# Designing a minibinder against Cyanophora ribosomal protein bS6c

A tyrosine on a loop of the target is the landmark of this site, which also takes in the neighbouring β-strands. The target is small ribosomal subunit protein bS6c from Cyanophora, and the binder is a 78-residue miniprotein. All structures are models, and computation, not experiment, decides whether a change strengthens, weakens or maintains predicted binding.

Target sequence: MQVITLQKPSKKITYRTTYILKPSLTEEEITKEIEDYQKLLIDNGAEDIIIENTGKCRLAYLINKQNDGIYFQITYRGANTLVNILQRRMRLSINTLRYQTFKV

Starting binder: NEKLLKRLLKLIEIAENAEPVGGSLPSKEEIENMKKVVKKVKEEGKKMSKEELERLAKAWEMHAKMLVDEKIVEEAKQ

This is the structural model for those sequences.
């Protein structure tokens, strides 16, 4: 019996993850965070990665005693497992105030 | 400004009704902080200064944009 190993194409969906960093981060620390997340997504097969830094913004309500946060949006295309991988890394980061993902 | 207050209330409604794929869970304290802001806007919004309403509207616009498509948020601002 011949077994043909077929990588079934995963359905690829465009997601947008927004995450908020502590306002105390320096530009150097911010750049490292961005580069780490971009590498994570690339290593896991993400396509069409766009990362936008909206900058320090006032929060709608107090989060972890912060009135401000640094907003990032990452748009990426891939399998839904990418969302779990990215959000797990964000959840483990001590610099992250919040993150949320939706389908574009 | 009555128009600005209407916009802020619409942005709050959009954020409250959002159904994101996933995300961080807010703490009990964060939920209470959010409820206080929403209550103040609903009960005292007409007394708020234009500057305060503008600040809150921008903050809630950013909050809503993390939960829903930006197109929906932009439509609420007209």
């Amino acid at each position: 019996m011949q077994v043909i190993t077929l990588q079934k194409p995963s359905k690829k969906i465009t997601y947008r993850t927004t995450y908020i960093l502590k306002p105390s981060l320096t530009e150097e620390e911010i750049t490292k965070e961005i580069e780490d997340y971009q590498k994570l997504l690339i290593d896991n097969g993400a396509e069409d990665i766009i990362i936008e830094n909206t900058g320090k913004c006032r929060l709608a309500y107090l989060i972890n005693k912060q009135n401000d946060g640094i907003y990032f949006q990452i748009t990426y295309r891939g399998a839904n497992t990418l969302v779990n991988i990215l959000q797990r890394r964000m959840r483990l980061s001590i610099n992250t105030l919040r993150y949320q993902t939706f389908k574009v | 400004n009555e128009k600005l207050l209407k916009r802020l209330l619409k942005l709050i409604e959009i954020a409250e009704n959002a159904e994101p794929v996933g995300g961080s869970l807010p703490s009990k304290e964060e939920i209470e902080n959010m409820k206080k802001v929403v209550k103040k806007v609903k009960e005292e919004g007409k007394k708020m200064s234009k500057e305060e309403l503008e600040r809150l509207a921008k903050a809630w616009e950013m909050h809503a944009k993390m939960l829903v498509d930006e197109k929906i948020v932009e439509e609420a601002k007209q």

The binder's second and third helices meet the target loop around Y61, while a short binder strand pairs with target T101. Each round alters the template, meaning the best design so far, which is replaced only when a variant outranks it.

## Round 1: M34->L, A59->V, V68->L

Binder M34 rests on target Y61, A59 lies against target R58 and A60, and V68 grazes target F102. The variant ranks far worse. L34 and V59 keep the same partners and L68 settles on F102, but binder S24 loses its backbone hydrogen bonds to target R98 and Q100. The loss cannot be assigned to one substitution.

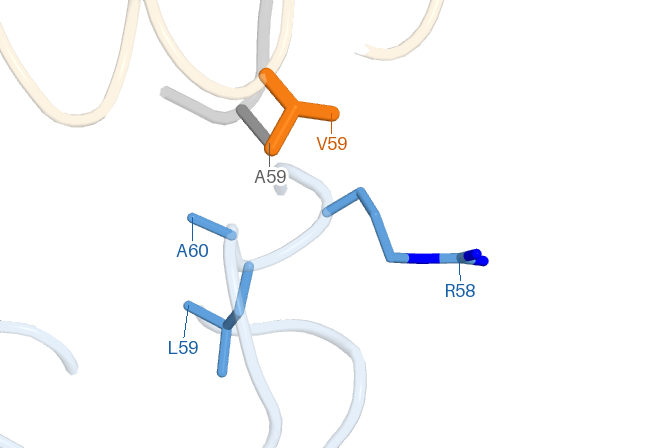
A59->V beside target R58, L59 and A60, with the old side chain gray, the new one orange and target residues blue, as in all close-ups. Here and below, any dashes link polar atoms that lie close in one sampled model; only those that persist from model to model count as bonds in the text.

## Round 2: P20->Q, R55->Y, D69->V

Binder P20 brushes target Q100 and T101, R55 sits against the like-charged target R58, and D69 skims target F102. Together these rank far worse. Q20 hydrogen-bonds to Q100, Y55 lies on R58 and V69 has no lasting contact. Binder V21 and G22 lose their backbone pairing with T101, which may outweigh any relief of charge repulsion.

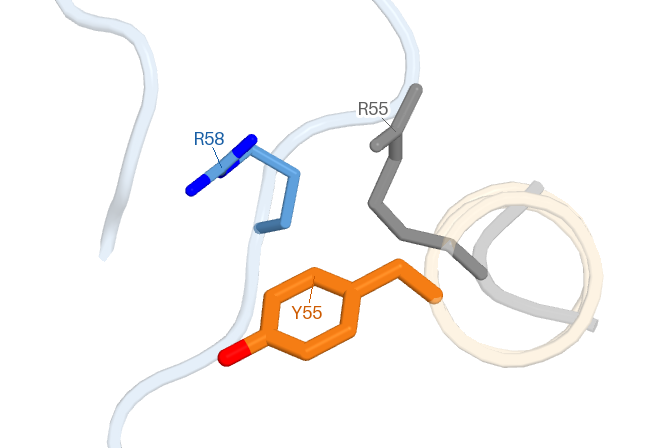
R55->Y next to target R58.

## Round 3: V21->W, S24->V, A59->Q

Binder V21 pairs with target T101 and touches F102, S24 hydrogen-bonds along target R98 to Q100, and A59 meets target R58 and A60. The result ranks far worse, and no reliable complex emerges. Losing the serine hydroxyl is one plausible cause, though the substitutions cannot be separated.

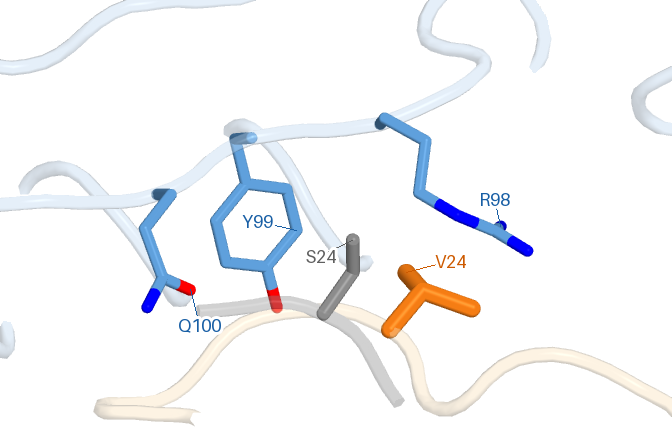
S24->V with target R98, Y99 and Q100.

## Round 4: N33->M

Binder N33 leans on target L62 and hydrogen-bonds to its backbone. Methionine ranks worse. It still touches L62 but lacks the hydrogen bond, so a small polar side chain may suit this loop edge better.

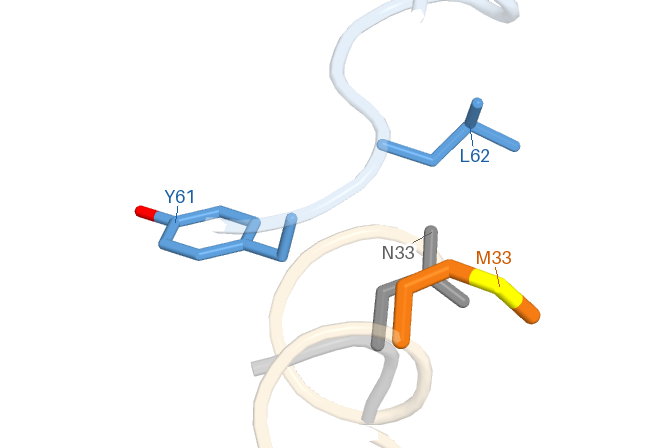
N33->M near target Y61 and L62.

## Round 5: M66->N

Binder M66 lies across target T18, I20, Y99 and Q100. With asparagine, the design ranks far worse. N66 stays on T18, bonds to it through backbone and hydrogen-bonds to target Q73, but leaves I20, Y99 and Q100. These polar contacts seem a poor trade for a long nonpolar side chain covering the sheet.

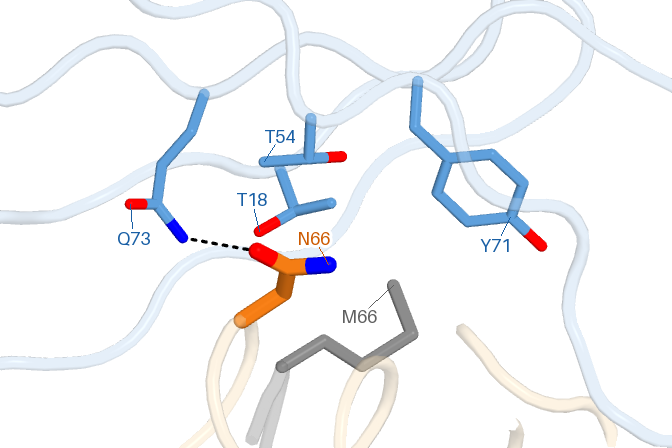
M66->N with target T18, T54, Y71 and Q73, the old binder superimposed on the new pose.

## Round 6: M34->Y, R55->D, A59->D

Binder M34 contacts target Y61, R55 faces target R58, and A59 touches target R58 and A60. The ranking is essentially unchanged, and the template stays. Y34 keeps the Y61 contact, D55 hardly reaches R58, and D59 forms a salt bridge with R58. Complementing that charge brings no net gain in this combination.

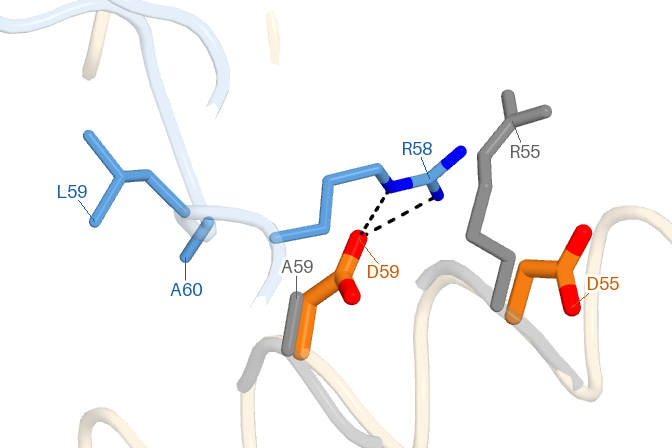
A59->D and R55->D beside target R58, L59 and A60.

## Round 7: L67->F

Binder L67 rests against target Q100. Phenylalanine ranks better and enters the template. F67 has the same partner, while binder V21 gains contact with target Y15 and T101, and a backbone hydrogen bond to Q100 passes from binder S24 to G22. The broader ring may help seat the binder's strand.

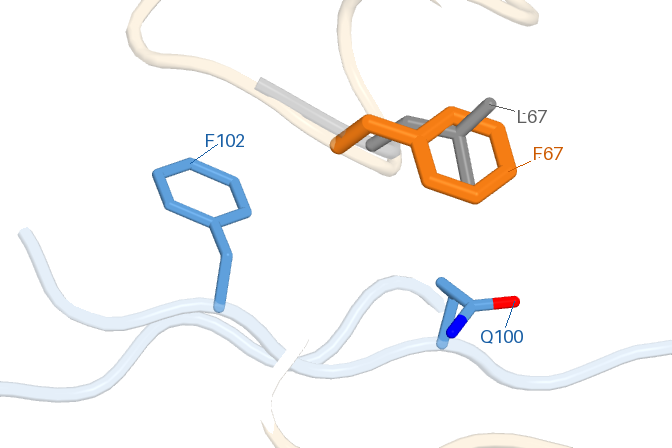
L67->F with target Q100 and F102.

## Round 8: V21->G, N33->H, M62->Q

Binder V21 now touches target Y15 and T101 to K103, N33 bonds to the backbone of target L62, and M62 covers target T54, C57 and Y71. This set ranks far worse and yields no trustworthy pose. Glycine removes a side chain and loosens the strand, while glutamine makes a packing position polar; either could contribute, as could the histidine.

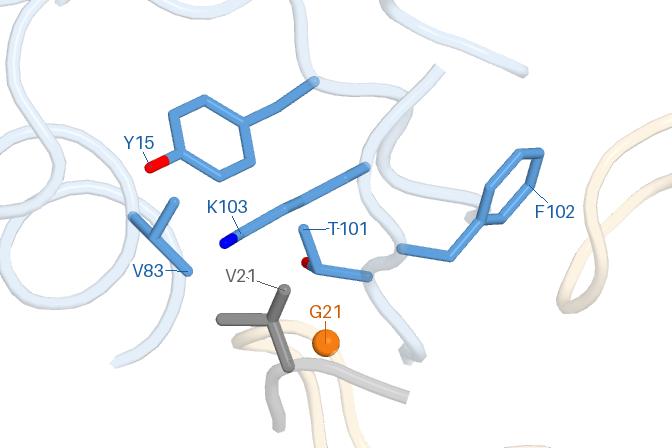
V21->G with target Y15, V83, T101, F102 and K103, the variant overlaid on the earlier design's pose.

## Round 9: S24->R, R55->Y, K65->R

Binder S24 hydrogen-bonds to target R98 and Y99, R55 is near target R58, and K65 only grazes target T18, Q73 and F102. The combination ranks worse. R24 keeps the backbone pairing with Y99 and bonds to the backbone of target L97, but brings positive charge close to R98, a possible penalty. Y55 makes no stable contact, and R65 has a backbone hydrogen bond to Q73.

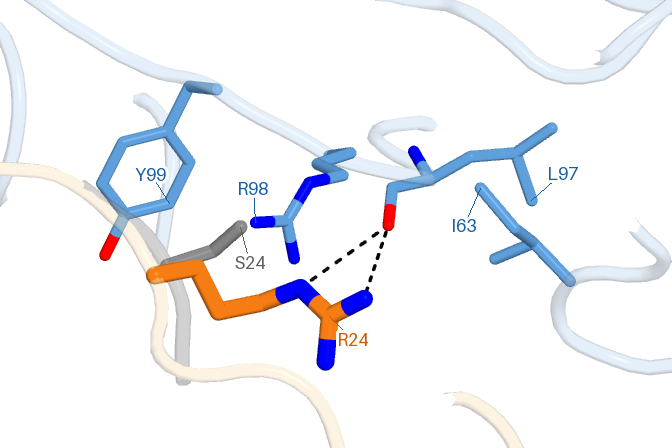
S24->R among target I63, L97, R98 and Y99.

## Round 10: N33->Y, W60->M, M66->S

Binder N33 contacts target L62, W60 lies on target A60 and Y61, and M66 spans target T18, I20, Y71 and Q100. The design ranks far worse, with its placement left uncertain. A short polar residue at 66 echoes round 5, although the other substitutions may share the blame.

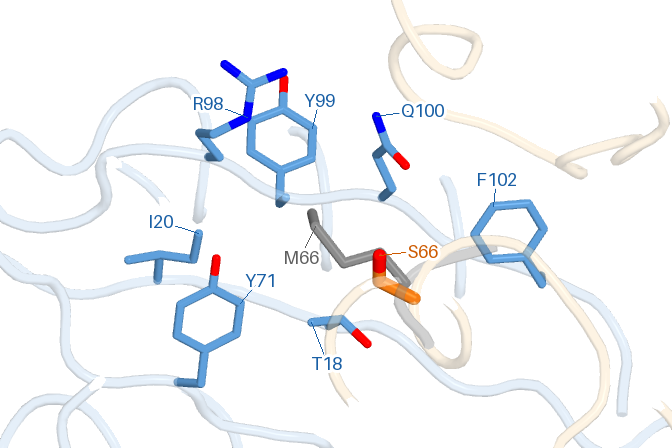
M66->S with target T18, I20, Y71, R98, Y99, Q100 and F102.

## Round 11: M34->Y, V37->I, A59->Y

Binder M34 and V37 both touch target Y61, and A59 sits by target R58 and A60. The variant ranks better, and all three substitutions join the template. Y34 stays on Y61, I37 also reaches A60, and Y59 lies along target C57, L59 and A60. Binder E30 and N33 now touch Y61 too, and E30 bonds to the backbone of target N64.

Fuller packing around the loop probably explains the gain, though no substitution is isolated. N33 loses its hydrogen bond to target L62, so that bond is dispensable here.

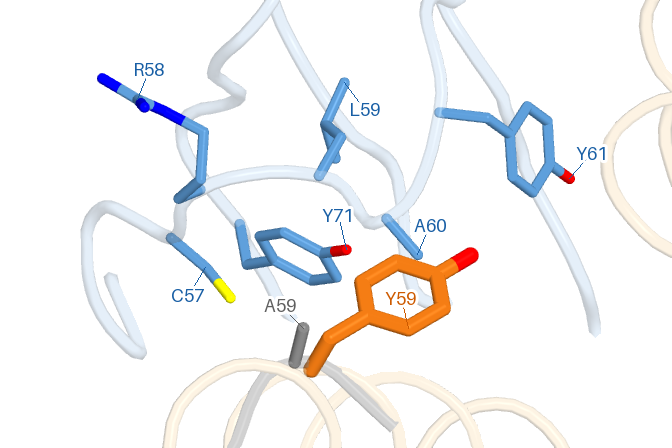
A59->Y with target C57, R58, L59, A60, Y61 and Y71.

## Round 12: E30->T

Binder E30 touches target Y61 and I63, bonds to the N64 backbone and forms a salt bridge with R98. Threonine ranks far worse, and the model finds no dependable binding mode. Short and uncharged, it presumably cannot link the loop to R98.

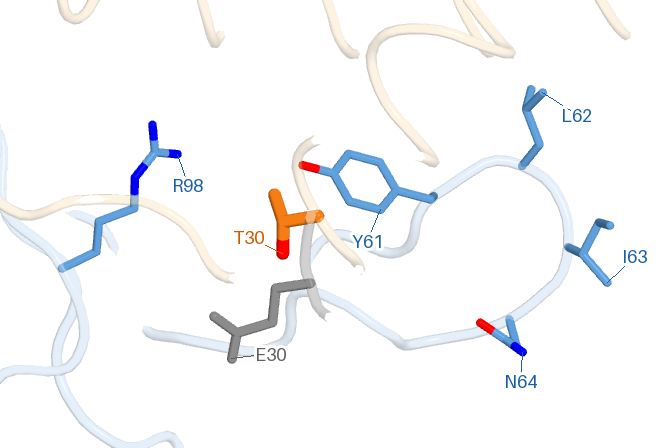
E30->T with target Y61, L62, I63, N64 and R98.

## Round 13: S24->V, E30->D, R55->Q

Binder S24 lies along target R98 and Y99, E30 links R98 to the target loop, and R55 touches target R58. These substitutions rank far worse, leaving the pose unresolved. Aspartate keeps the charge with less reach and valine lacks a hydroxyl, but their separate effects are unknown.

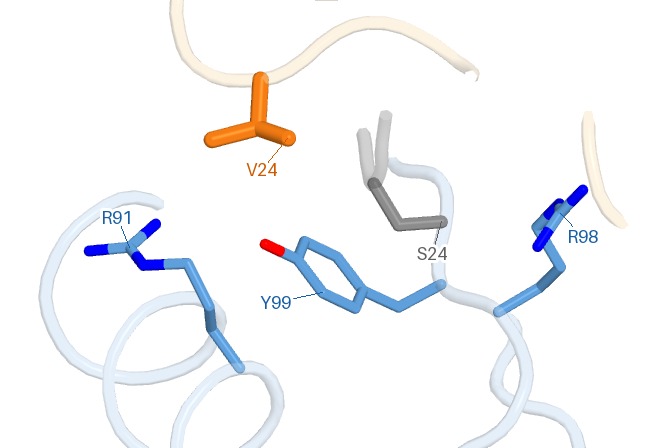
S24->V with target R91, R98 and Y99, the variant placed on the earlier design's pose.

## Round 14: F67->L

Binder F67 sits on target Q100. Restoring leucine ranks worse. L67 still touches Q100, but the binder loses contacts from P20 to Q100, V21 to target Y15 and P26 to target R98. This agrees with the idea that the ring supports the neighbouring strand.

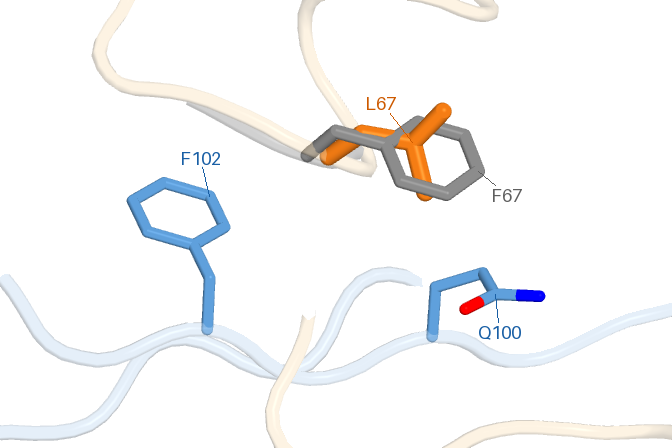
F67->L beside target Q100 and F102.

## Round 15: V68->Y

Binder V68 makes only glancing contact with target F102. Tyrosine here ranks far worse. It finds no consistent partner, binder A18 and P20 come onto F102, and binder E30 loses its hold on target Y61 and N64. The extra bulk may shift the binder, though the local contacts do not show how.

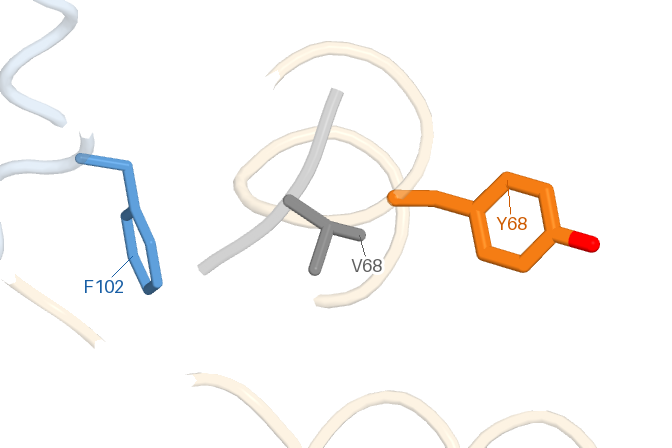
V68->Y near target F102.

## Round 16: S24->T

Binder S24 nestles against target R98 and Y99 and hydrogen-bonds to the Y99 backbone. The threonine variant ranks far worse. T24 keeps those bonds but loses its packing against Y99, and binder E30 loses its bond to target N64. A branched side chain may fit poorly here, consistent with both valine variants.

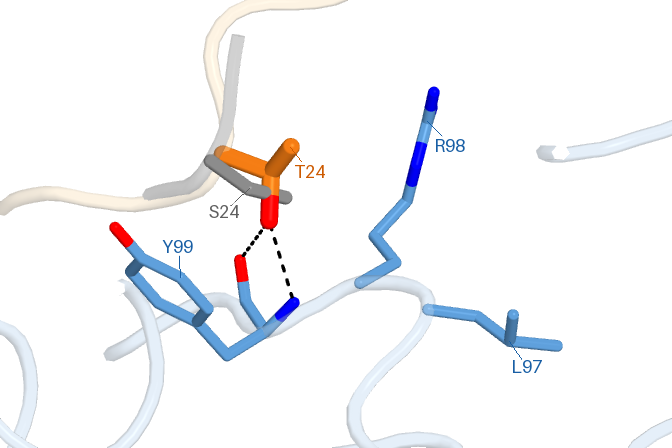
S24->T with target L97, R98 and Y99.

## Round 17: Y59->L

Binder Y59 stretches along target C57, L59 and A60. With leucine in its place, the design ranks far worse. The new side chain touches target R58 and A60 instead, and the binder loses contacts from E30 to target N64, N33 to target Y61 and I37 to A60. The ring likely helps position the whole helix pair against the loop.

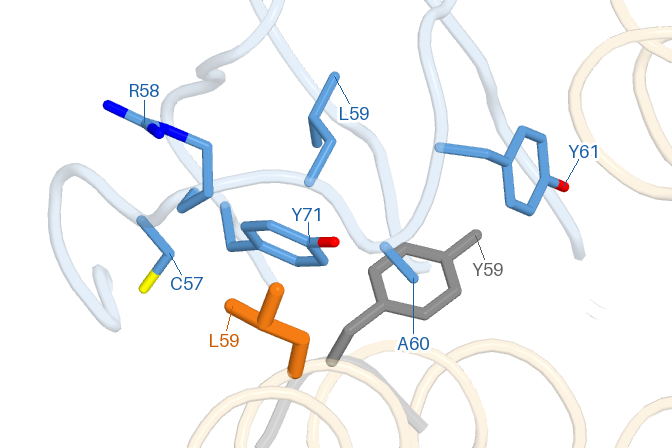
Y59->L with target C57, R58, L59, A60, Y61 and Y71.

## The final design

The best design is the round 11 template, carrying M34->Y, V37->I, A59->Y and L67->F. It ranks far better than the start, and its interface is predicted with confidence.

Final binder: NEKLLKRLLKLIEIAENAEPVGGSLPSKEEIENYKKIVKKVKEEGKKMSKEELERLAKYWEMHAKMFVDEKIVEEAKQ

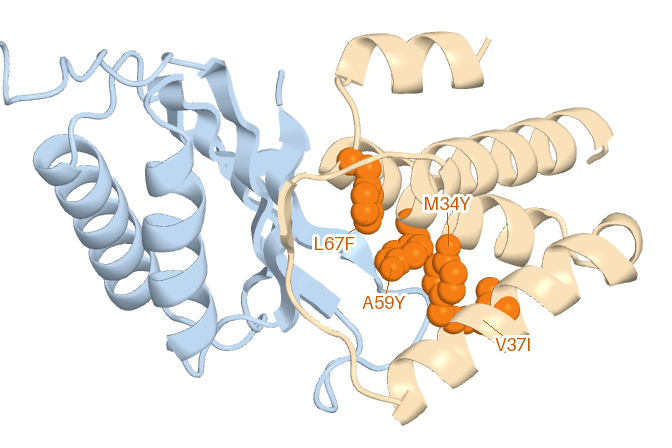
The whole final complex, target pale blue and binder pale orange, with side chains that differ from the start as orange spheres.

## What this target wants

At the target loop from C57 to Y61, the predictions favor broad aromatic and nonpolar packing. Tyrosine at binder 59 has the clearest support, with Y34 and I37 beside it. Binder 30 is best as glutamate, long enough to join this loop to target R98.

On the target's sheet, the models favor a long nonpolar methionine at binder 66 over T18 and I20, and phenylalanine at 67 on Q100. Binder V21 and G22 pair with target T101, and a small, unbranched serine at 24 bonds to target Y99.

The predictions disfavor short polar residues at binder 66, branching at 24, threonine at 30, methionine at 33, leucine at 59 and added bulk at 68. A salt bridge to target R58 shows no net predicted benefit in the one combination that forms it.